User: The target is a PilZ domain-containing protein from Alphaproteobacteria.

Target sequence: MFNISKFTNPSASTQPLERRMAPRRNTYIEAEISFEKTRLPCIIRDVSEGGAKLEVAKVAGIPNLFQLHAPGHQPQACRVAWRAIREMGVAYLDVD

Starting minibinder: SPNEVQLKKLNAQLEAAQKEAEKNPSEAIEKKIATLRAQIQEVIEQEARERRQQRQLRRALKAG

The predicted pose of the binder on its target:
């Protein structure tokens, strides 16, 4: 299970007071995605228990299903929830 | 499932809004796109909460 709480620092002194109603956190985590024989760099920008927002150089050519590789975590299967040009929202796929 | 039906509906609306933004860019259509993306994210979070609740129930029943 991808533990989202490890990506947020609730006690950081320079962060503004949290005002969000949903459990989402702004982040800047360098990571990779992989599909078939391709690995691409990405930035994890917004994390929650159900998904994340990823920045990539371009979304074109990235399939709906891929693995997300974040530092210190097991690979996380993801499904694309929405696409823009250089960012996409993803949902985590859990194992049964 | 209700979440899958809602996600399908929201994704169709998002696709239509993105096509409209390509034809007629505006601040209003960009706000609609942002709203749709937020709504999709909220459904994803609801699914995650439901799975967590089910997992917690199964653990409690096994712990006896």
């Amino acid at each position: 299970m991808f533990n989202i709480s490890k990506f947020t620092n609730p006690s950081a002194s320079t962060q503004p007071l949290e005002r969000r109603m949903a459990p989402r956190r702004n982040t800047y985590i360098e990571a990779e995605i992989s599909f078939e024989k391709t690995r691409l760099p990405c930035i994890i920008r917004d994390v929650s228990e159900g998904g994340a927002k990823l920045e990539v150089a371009k979304v074109a050519g990235i399939p709906n299903l891929f693995q997300l590789h974040a530092p210190g975590h097991q690979p996380q299967a993801c499904r694309v929830a929405w696409r823009a040009i250089r960012e996409m929202g993803v949902a985590y796929l859990d194992v049964d | 499932s209700p979440n899958e039906v809602q996600l399908k509906k929201l994704n169709a609306q998002l696709e239509a809004a993105q096509k409209e933004a390509e034809k007629n860019p505006s601040e209003a259509i960009e706000k609609k796109i942002a709203t749709l993306r937020a709504q999709i994210q909220e459904v994803i979070e609801q699914e995650a909460r439901e799975r967590r609740q089910q997992r917690q129930l199964r653990r409690a029943l096994k712990a006896g």

All structures and outcomes here are computed, and none has been confirmed by experiment.

What do R37H and A48V do in the binder's second helix?

Model: Arg37 rests against the target's Trp82, and Ala48 against its Glu49. Together the edits are predicted to be damaging. The mutant has no reliable pose, so the cause is unclear, and the starting design remains the parent.

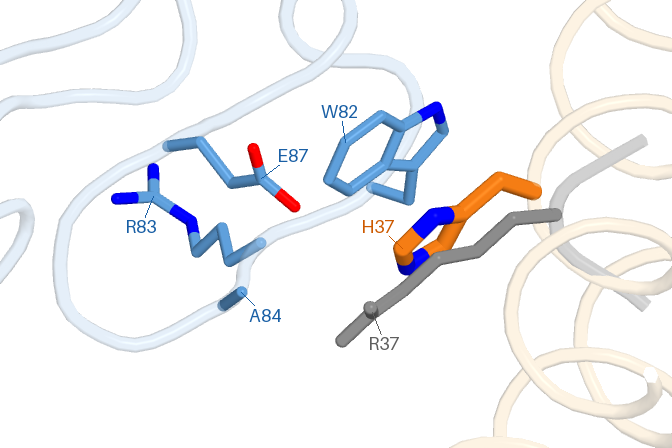
R37H near target Trp82 and Glu87, with the old side chain gray, the new one orange and target residues blue. The close-ups each come from a single predicted structure, whose polar contacts are dashed; some don't hold up in repeat predictions, and the text doesn't count them.

User: What about I44V, in the same helix?

Model: Ile44 sits against the target's Gly50 and Ala91. Predicted affinity rises, and this mutant becomes the parent. Valine keeps both contacts, while binder Asn11 and Ile40 reach target Ala81, and Arg37 pairs with target Glu87. One fewer carbon may let the helices settle closer.

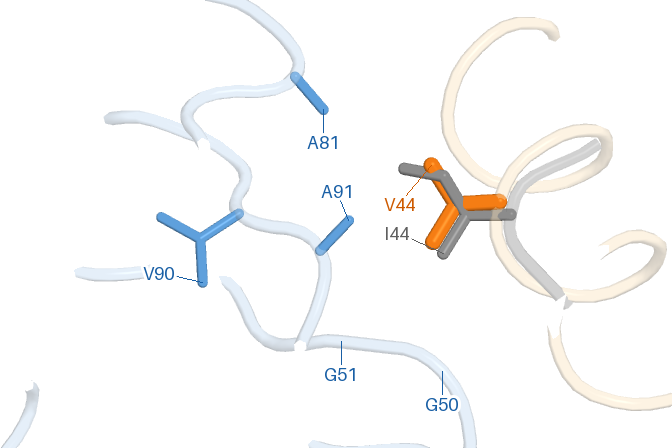
I44V beside target Gly50, Ala81 and Ala91.

User: And V44M with E45I?

Model: Val44 covers target Gly50 and Ala91. Glu45 forms a salt bridge with target Arg24 and hydrogen bonds to Ser48 and the Gly50 backbone. The mutant is expected to be a much weaker binder. No dependable pose emerges, but isoleucine cannot make those polar bonds, and methionine may be too long.

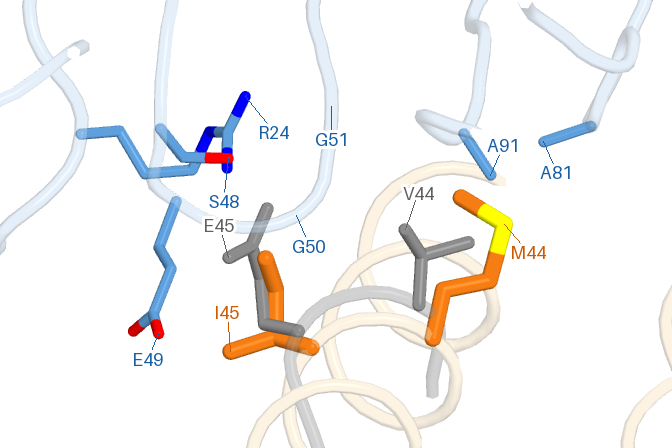
V44M and E45I overlaid on the parent's pose, near target Arg24, Ser48 and Gly50.

User: How does E45T fare with A48R?

Model: Glu45 holds that same polar network, and Ala48 leans on target Glu49. Predicted affinity falls sharply, and the pose is uncertain. Threonine may be too short to replace glutamate, or arginine too bulky despite the nearby negative charge.

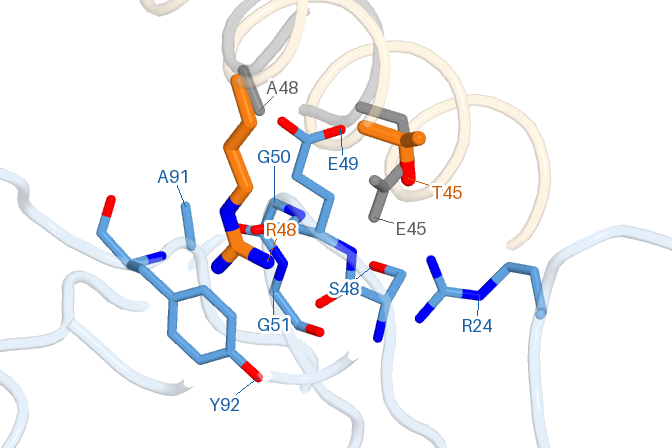
E45T and A48R overlaid on the parent's pose, near target Arg24, Ser48 and Glu49.

User: What happens with R52K?

Model: Arg52, further along the second helix, makes a salt bridge with Glu49 in a target loop. The edit is expected to hurt. Lysine finds no lasting partner, and binder Ala48 also loses Glu49. In this parent, the shorter side chain apparently struggles to reach.

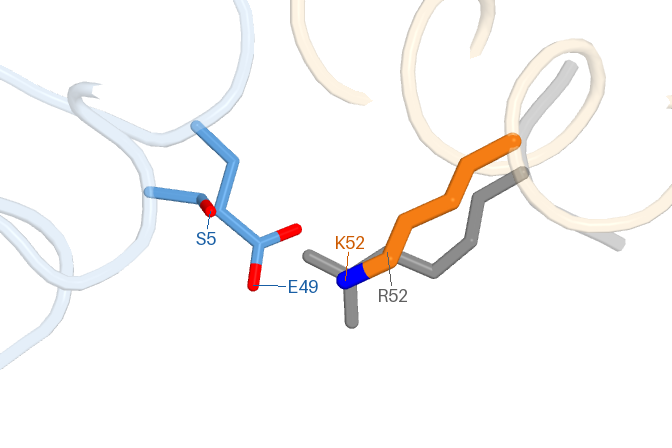
R52K with target Ser5 and Glu49.

User: What about K9A and Q41D?

Model: Lys9, in the first helix, has no persistent target contact, while Gln41, in the second, lies against target Arg24. The pair is predicted to be strongly advantageous, giving a new parent. Asp41 keeps Arg24, adds a salt bridge to target Lys53 and hydrogen bonds to Trp82. Binder Arg37 trades Glu87 for Ala84 and the Arg83 backbone. Ala9 touches nothing, so an acid in this basic patch is the likelier cause, though neither edit is tested alone.

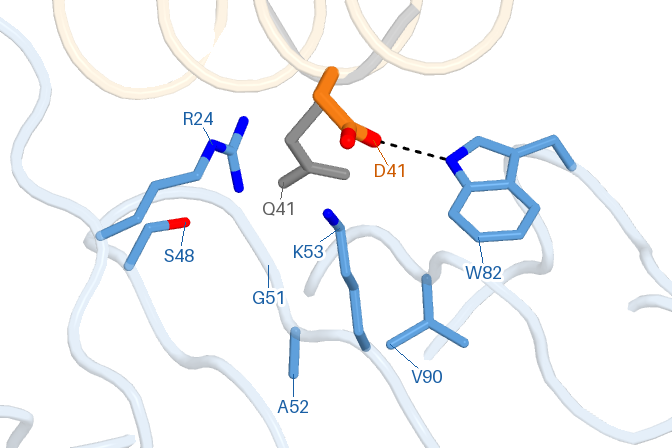
Q41D among target Arg24, Lys53 and Trp82.

User: And K32R with R37K?

Model: Lys32, in the second helix, makes no regular target contact. Arg37 touches target Trp82, Ala84 and the Arg83 backbone. This mutant is expected to be a stronger binder, and both edits carry forward. Lys37 keeps Trp82 and restores the Glu87 salt bridge, while Arg32 stays off the interface. That pairing may explain the gain, but the edits are not separated.

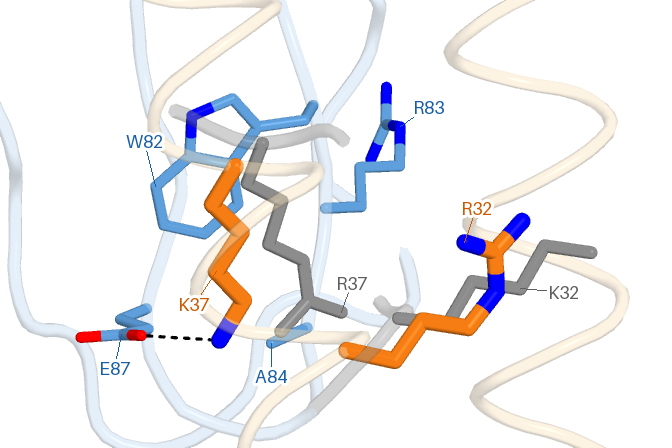
R37K and K32R, with target Trp82, Arg83, Ala84 and Glu87.

User: What does L14D do?

Model: Leu14, in the first helix, nestles against Trp82 on a target strand. The edit is predicted to be severely damaging. Aspartate loses that contact and the pose shifts, breaking the salt bridges from binder Lys37 to target Glu87 and binder Glu47 to target Arg79. The aromatic ring probably needs a nonpolar neighbor here.

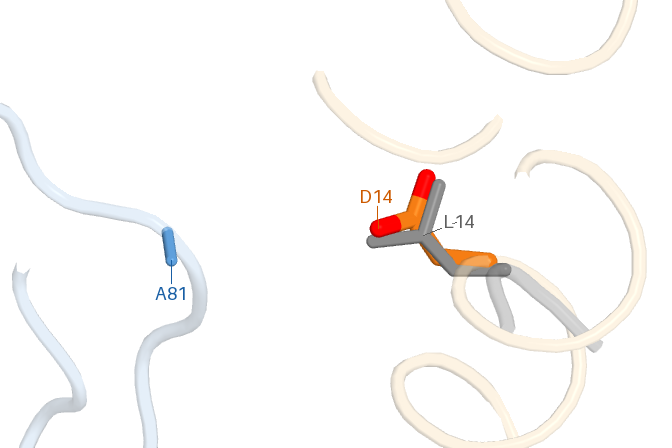
L14D near target Ala81, with the parent overlaid on the mutant's pose.

User: How about D41E with A48M?

Model: In this parent, Asp41 pairs with target Arg24 and hydrogen bonds to Trp82, and Ala48 touches target Glu49. Predicted affinity falls steeply. Glu41 keeps Trp82 but loses Arg24, and Met48 only grazes target Arg79 and Leu93. The binder shifts, losing hold of the target's Gly50 and Arg83 backbone and bringing its own Arg51 near the like-charged Arg79. Either longer side chain could be displacing it.

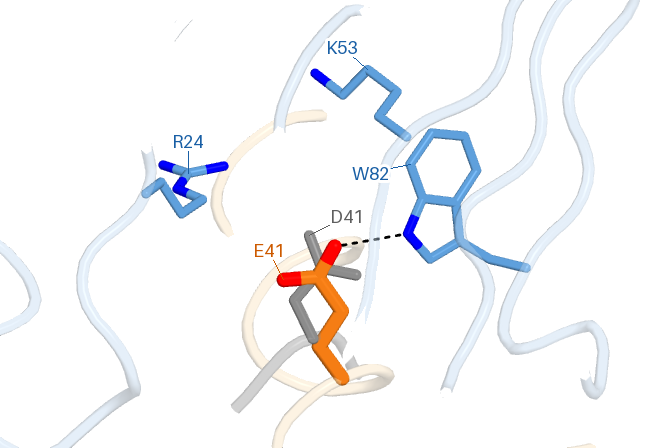
D41E with target Arg24, Lys53 and Trp82.

User: And R51K?

Model: The binder's Arg51 only brushes target Tyr92. The edit is predicted to be tolerated, with essentially no change, and the parent stays. Lysine makes no sustained contact, suggesting that the original one contributes little.

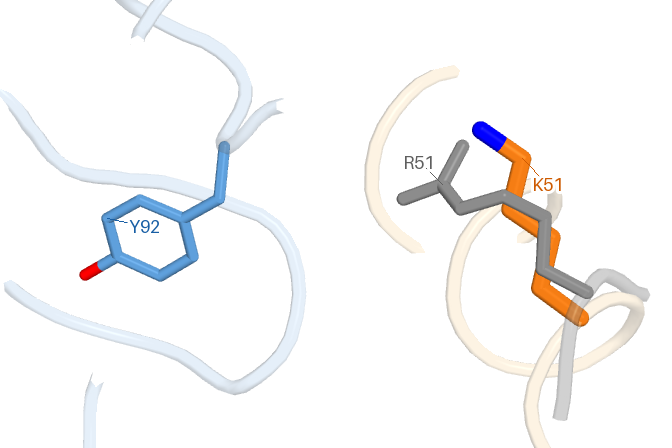
R51K near target Tyr92.

User: What does V44M do alone?

Model: Val44 still sits over target Gly50 and Ala91. Methionine is expected to hurt badly. It touches target Ala81, Val90 and Ala91 but leaves Gly50, and binder Ala48 loses Glu49. Since valine also outperforms isoleucine, this spot probably has little room.

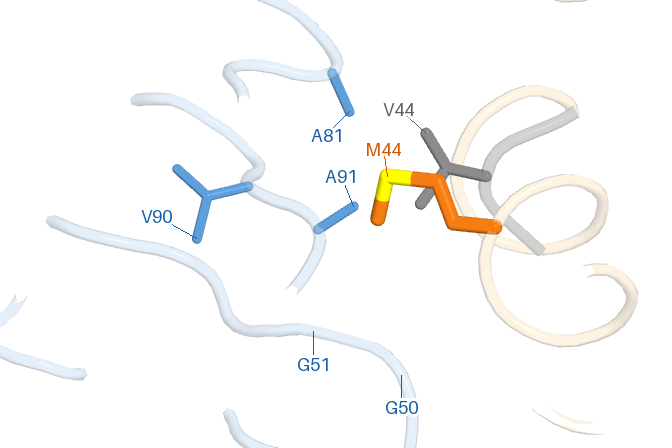
V44M among target Gly50, Ala81, Val90 and Ala91.

User: What about R52K in the current parent?

Model: Arg52 now lies against target Glu49 as well as forming the salt bridge. Predicted affinity is about unchanged, so the edit is not kept. Binder Ala48 again loses Glu49, but this time lysine holds the salt bridge. The charge pairing seems to matter more than which residue supplies it.

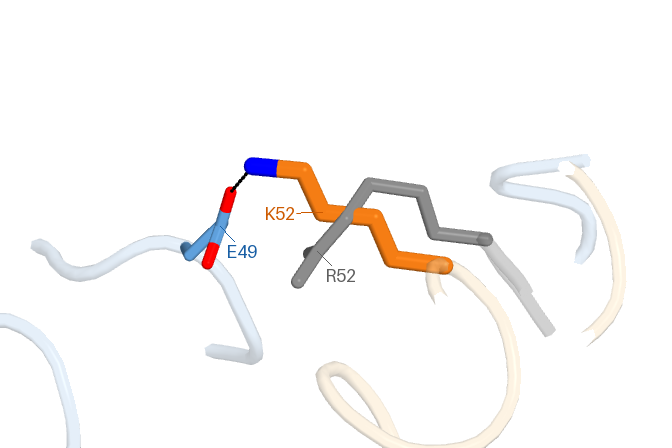
R52K beside target Glu49.

User: And L7Y with R49M?

Model: Leu7, in the first helix, skims target Arg79, and Arg49, in the second, skims target Ala22 and Glu49. A much weaker binder is expected. Tyr7 lies against Arg79 and hydrogen bonds to it, Met49 meets target Met21, and binder Ala48 loses Glu49. These contacts do not explain so large a drop.

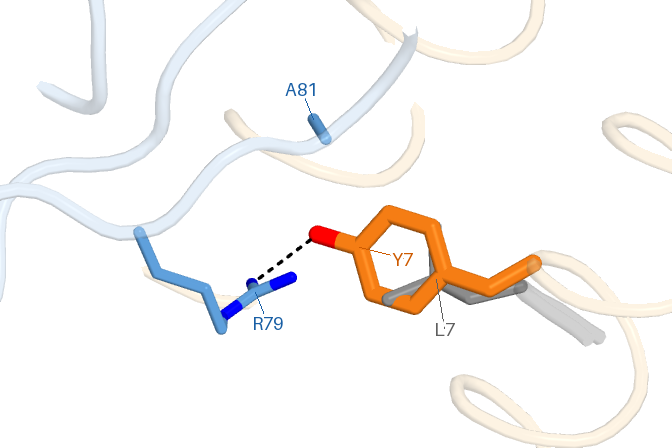
L7Y near target Arg79 and Ala81.

User: How do N11Q and K37Q fare?

Model: Asn11, in the first helix, hydrogen bonds to the target's Ala81 backbone, and Lys37 touches its Trp82 and Glu87. The combination is predicted to be highly damaging, and no trustworthy pose results. Gln11 may be too long for the backbone bond, and neutral Gln37 cannot form a salt bridge.

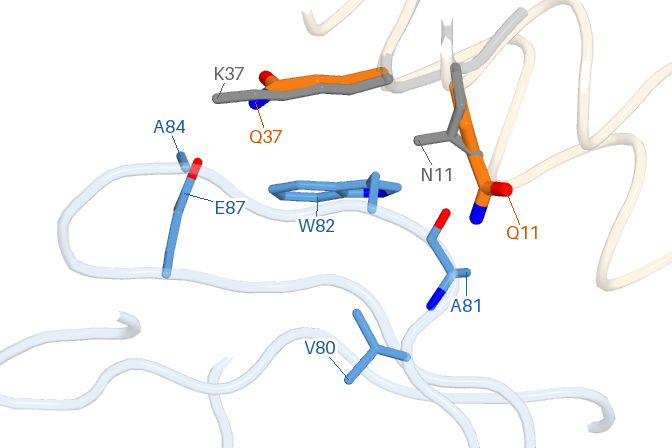
N11Q and K37Q overlaid on the parent's pose, near target Ala81, Trp82 and Glu87.

User: What about D41I with V44T?

Model: Asp41 engages target Arg24 and Trp82, while Val44 covers Gly50 and Ala91. Predicted affinity falls a long way, leaving the pose in doubt. The edits remove an acid from a basic patch and put a hydroxyl on a nonpolar one, and either could be responsible.

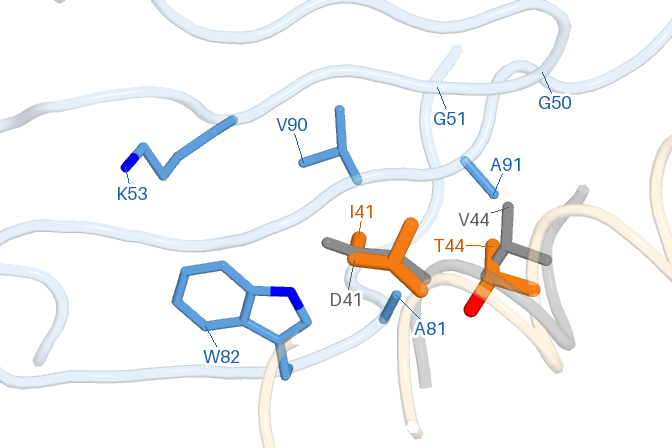
D41I and V44T near target Gly50, Lys53, Trp82 and Ala91.

User: And Q18M with K37A?

Model: Gln18, in the first helix, hydrogen bonds to the target's Arg83 backbone, and Lys37 contacts its Trp82 and Glu87. These edits are expected to hurt, so the parent stands. Met18 settles against target Ala84 and Ile85, and Ala37 keeps only Trp82. The new nonpolar contacts apparently fail to repay the lost hydrogen bond and salt bridge.

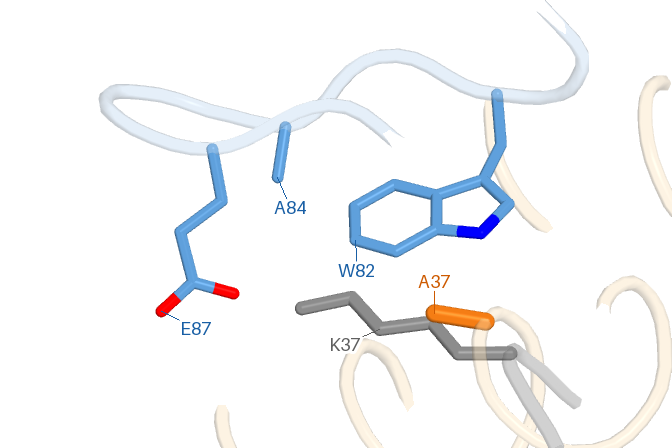
K37A with target Trp82, Ala84 and Glu87.

User: Which design comes out best, and what does this target want?

Model: The best carries K9A, K32R, R37K, Q41D and I44V. It is predicted to bind far more strongly than the start, with a confidently modelled interface.

Final sequence: SPNEVQLKALNAQLEAAQKEAEKNPSEAIEKRIATLKAQIDEVVEQEARERRQQRQLRRALKAG

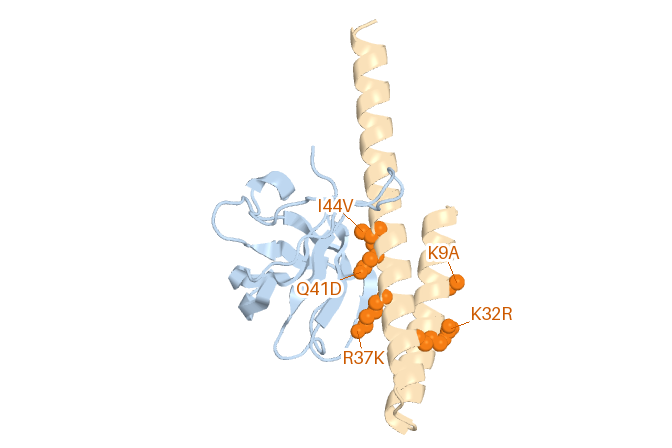
The final complex, with the target pale blue, the binder pale orange and side chains that differ from the start as orange spheres.

The predictions favor a compact nonpolar center. Binder Leu14 and Ile40 cover the target's Trp82, and a small hydrophobic residue at binder position 44, preferably valine, fits over its Gly50 and Ala91.

Around that center, they favor matched charges: binder Asp41 with target Arg24, Lys37 with Glu87, Glu47 with Arg79, and Arg52 with Glu49, where lysine serves only in the later parent. Hydrogen bonds complete the interface, from binder Asn11 and Gln18 to the target's Ala81 and Arg83 backbones, and from Glu45 to its Ser48 and Gly50.

On the binder, they argue against aspartate at 14 and methionine at 44. On evidence from paired edits only, they also discourage enlarging Ala48, replacing Asn11, Gln18, Asp41 or Glu45, and losing the positive charge at 37.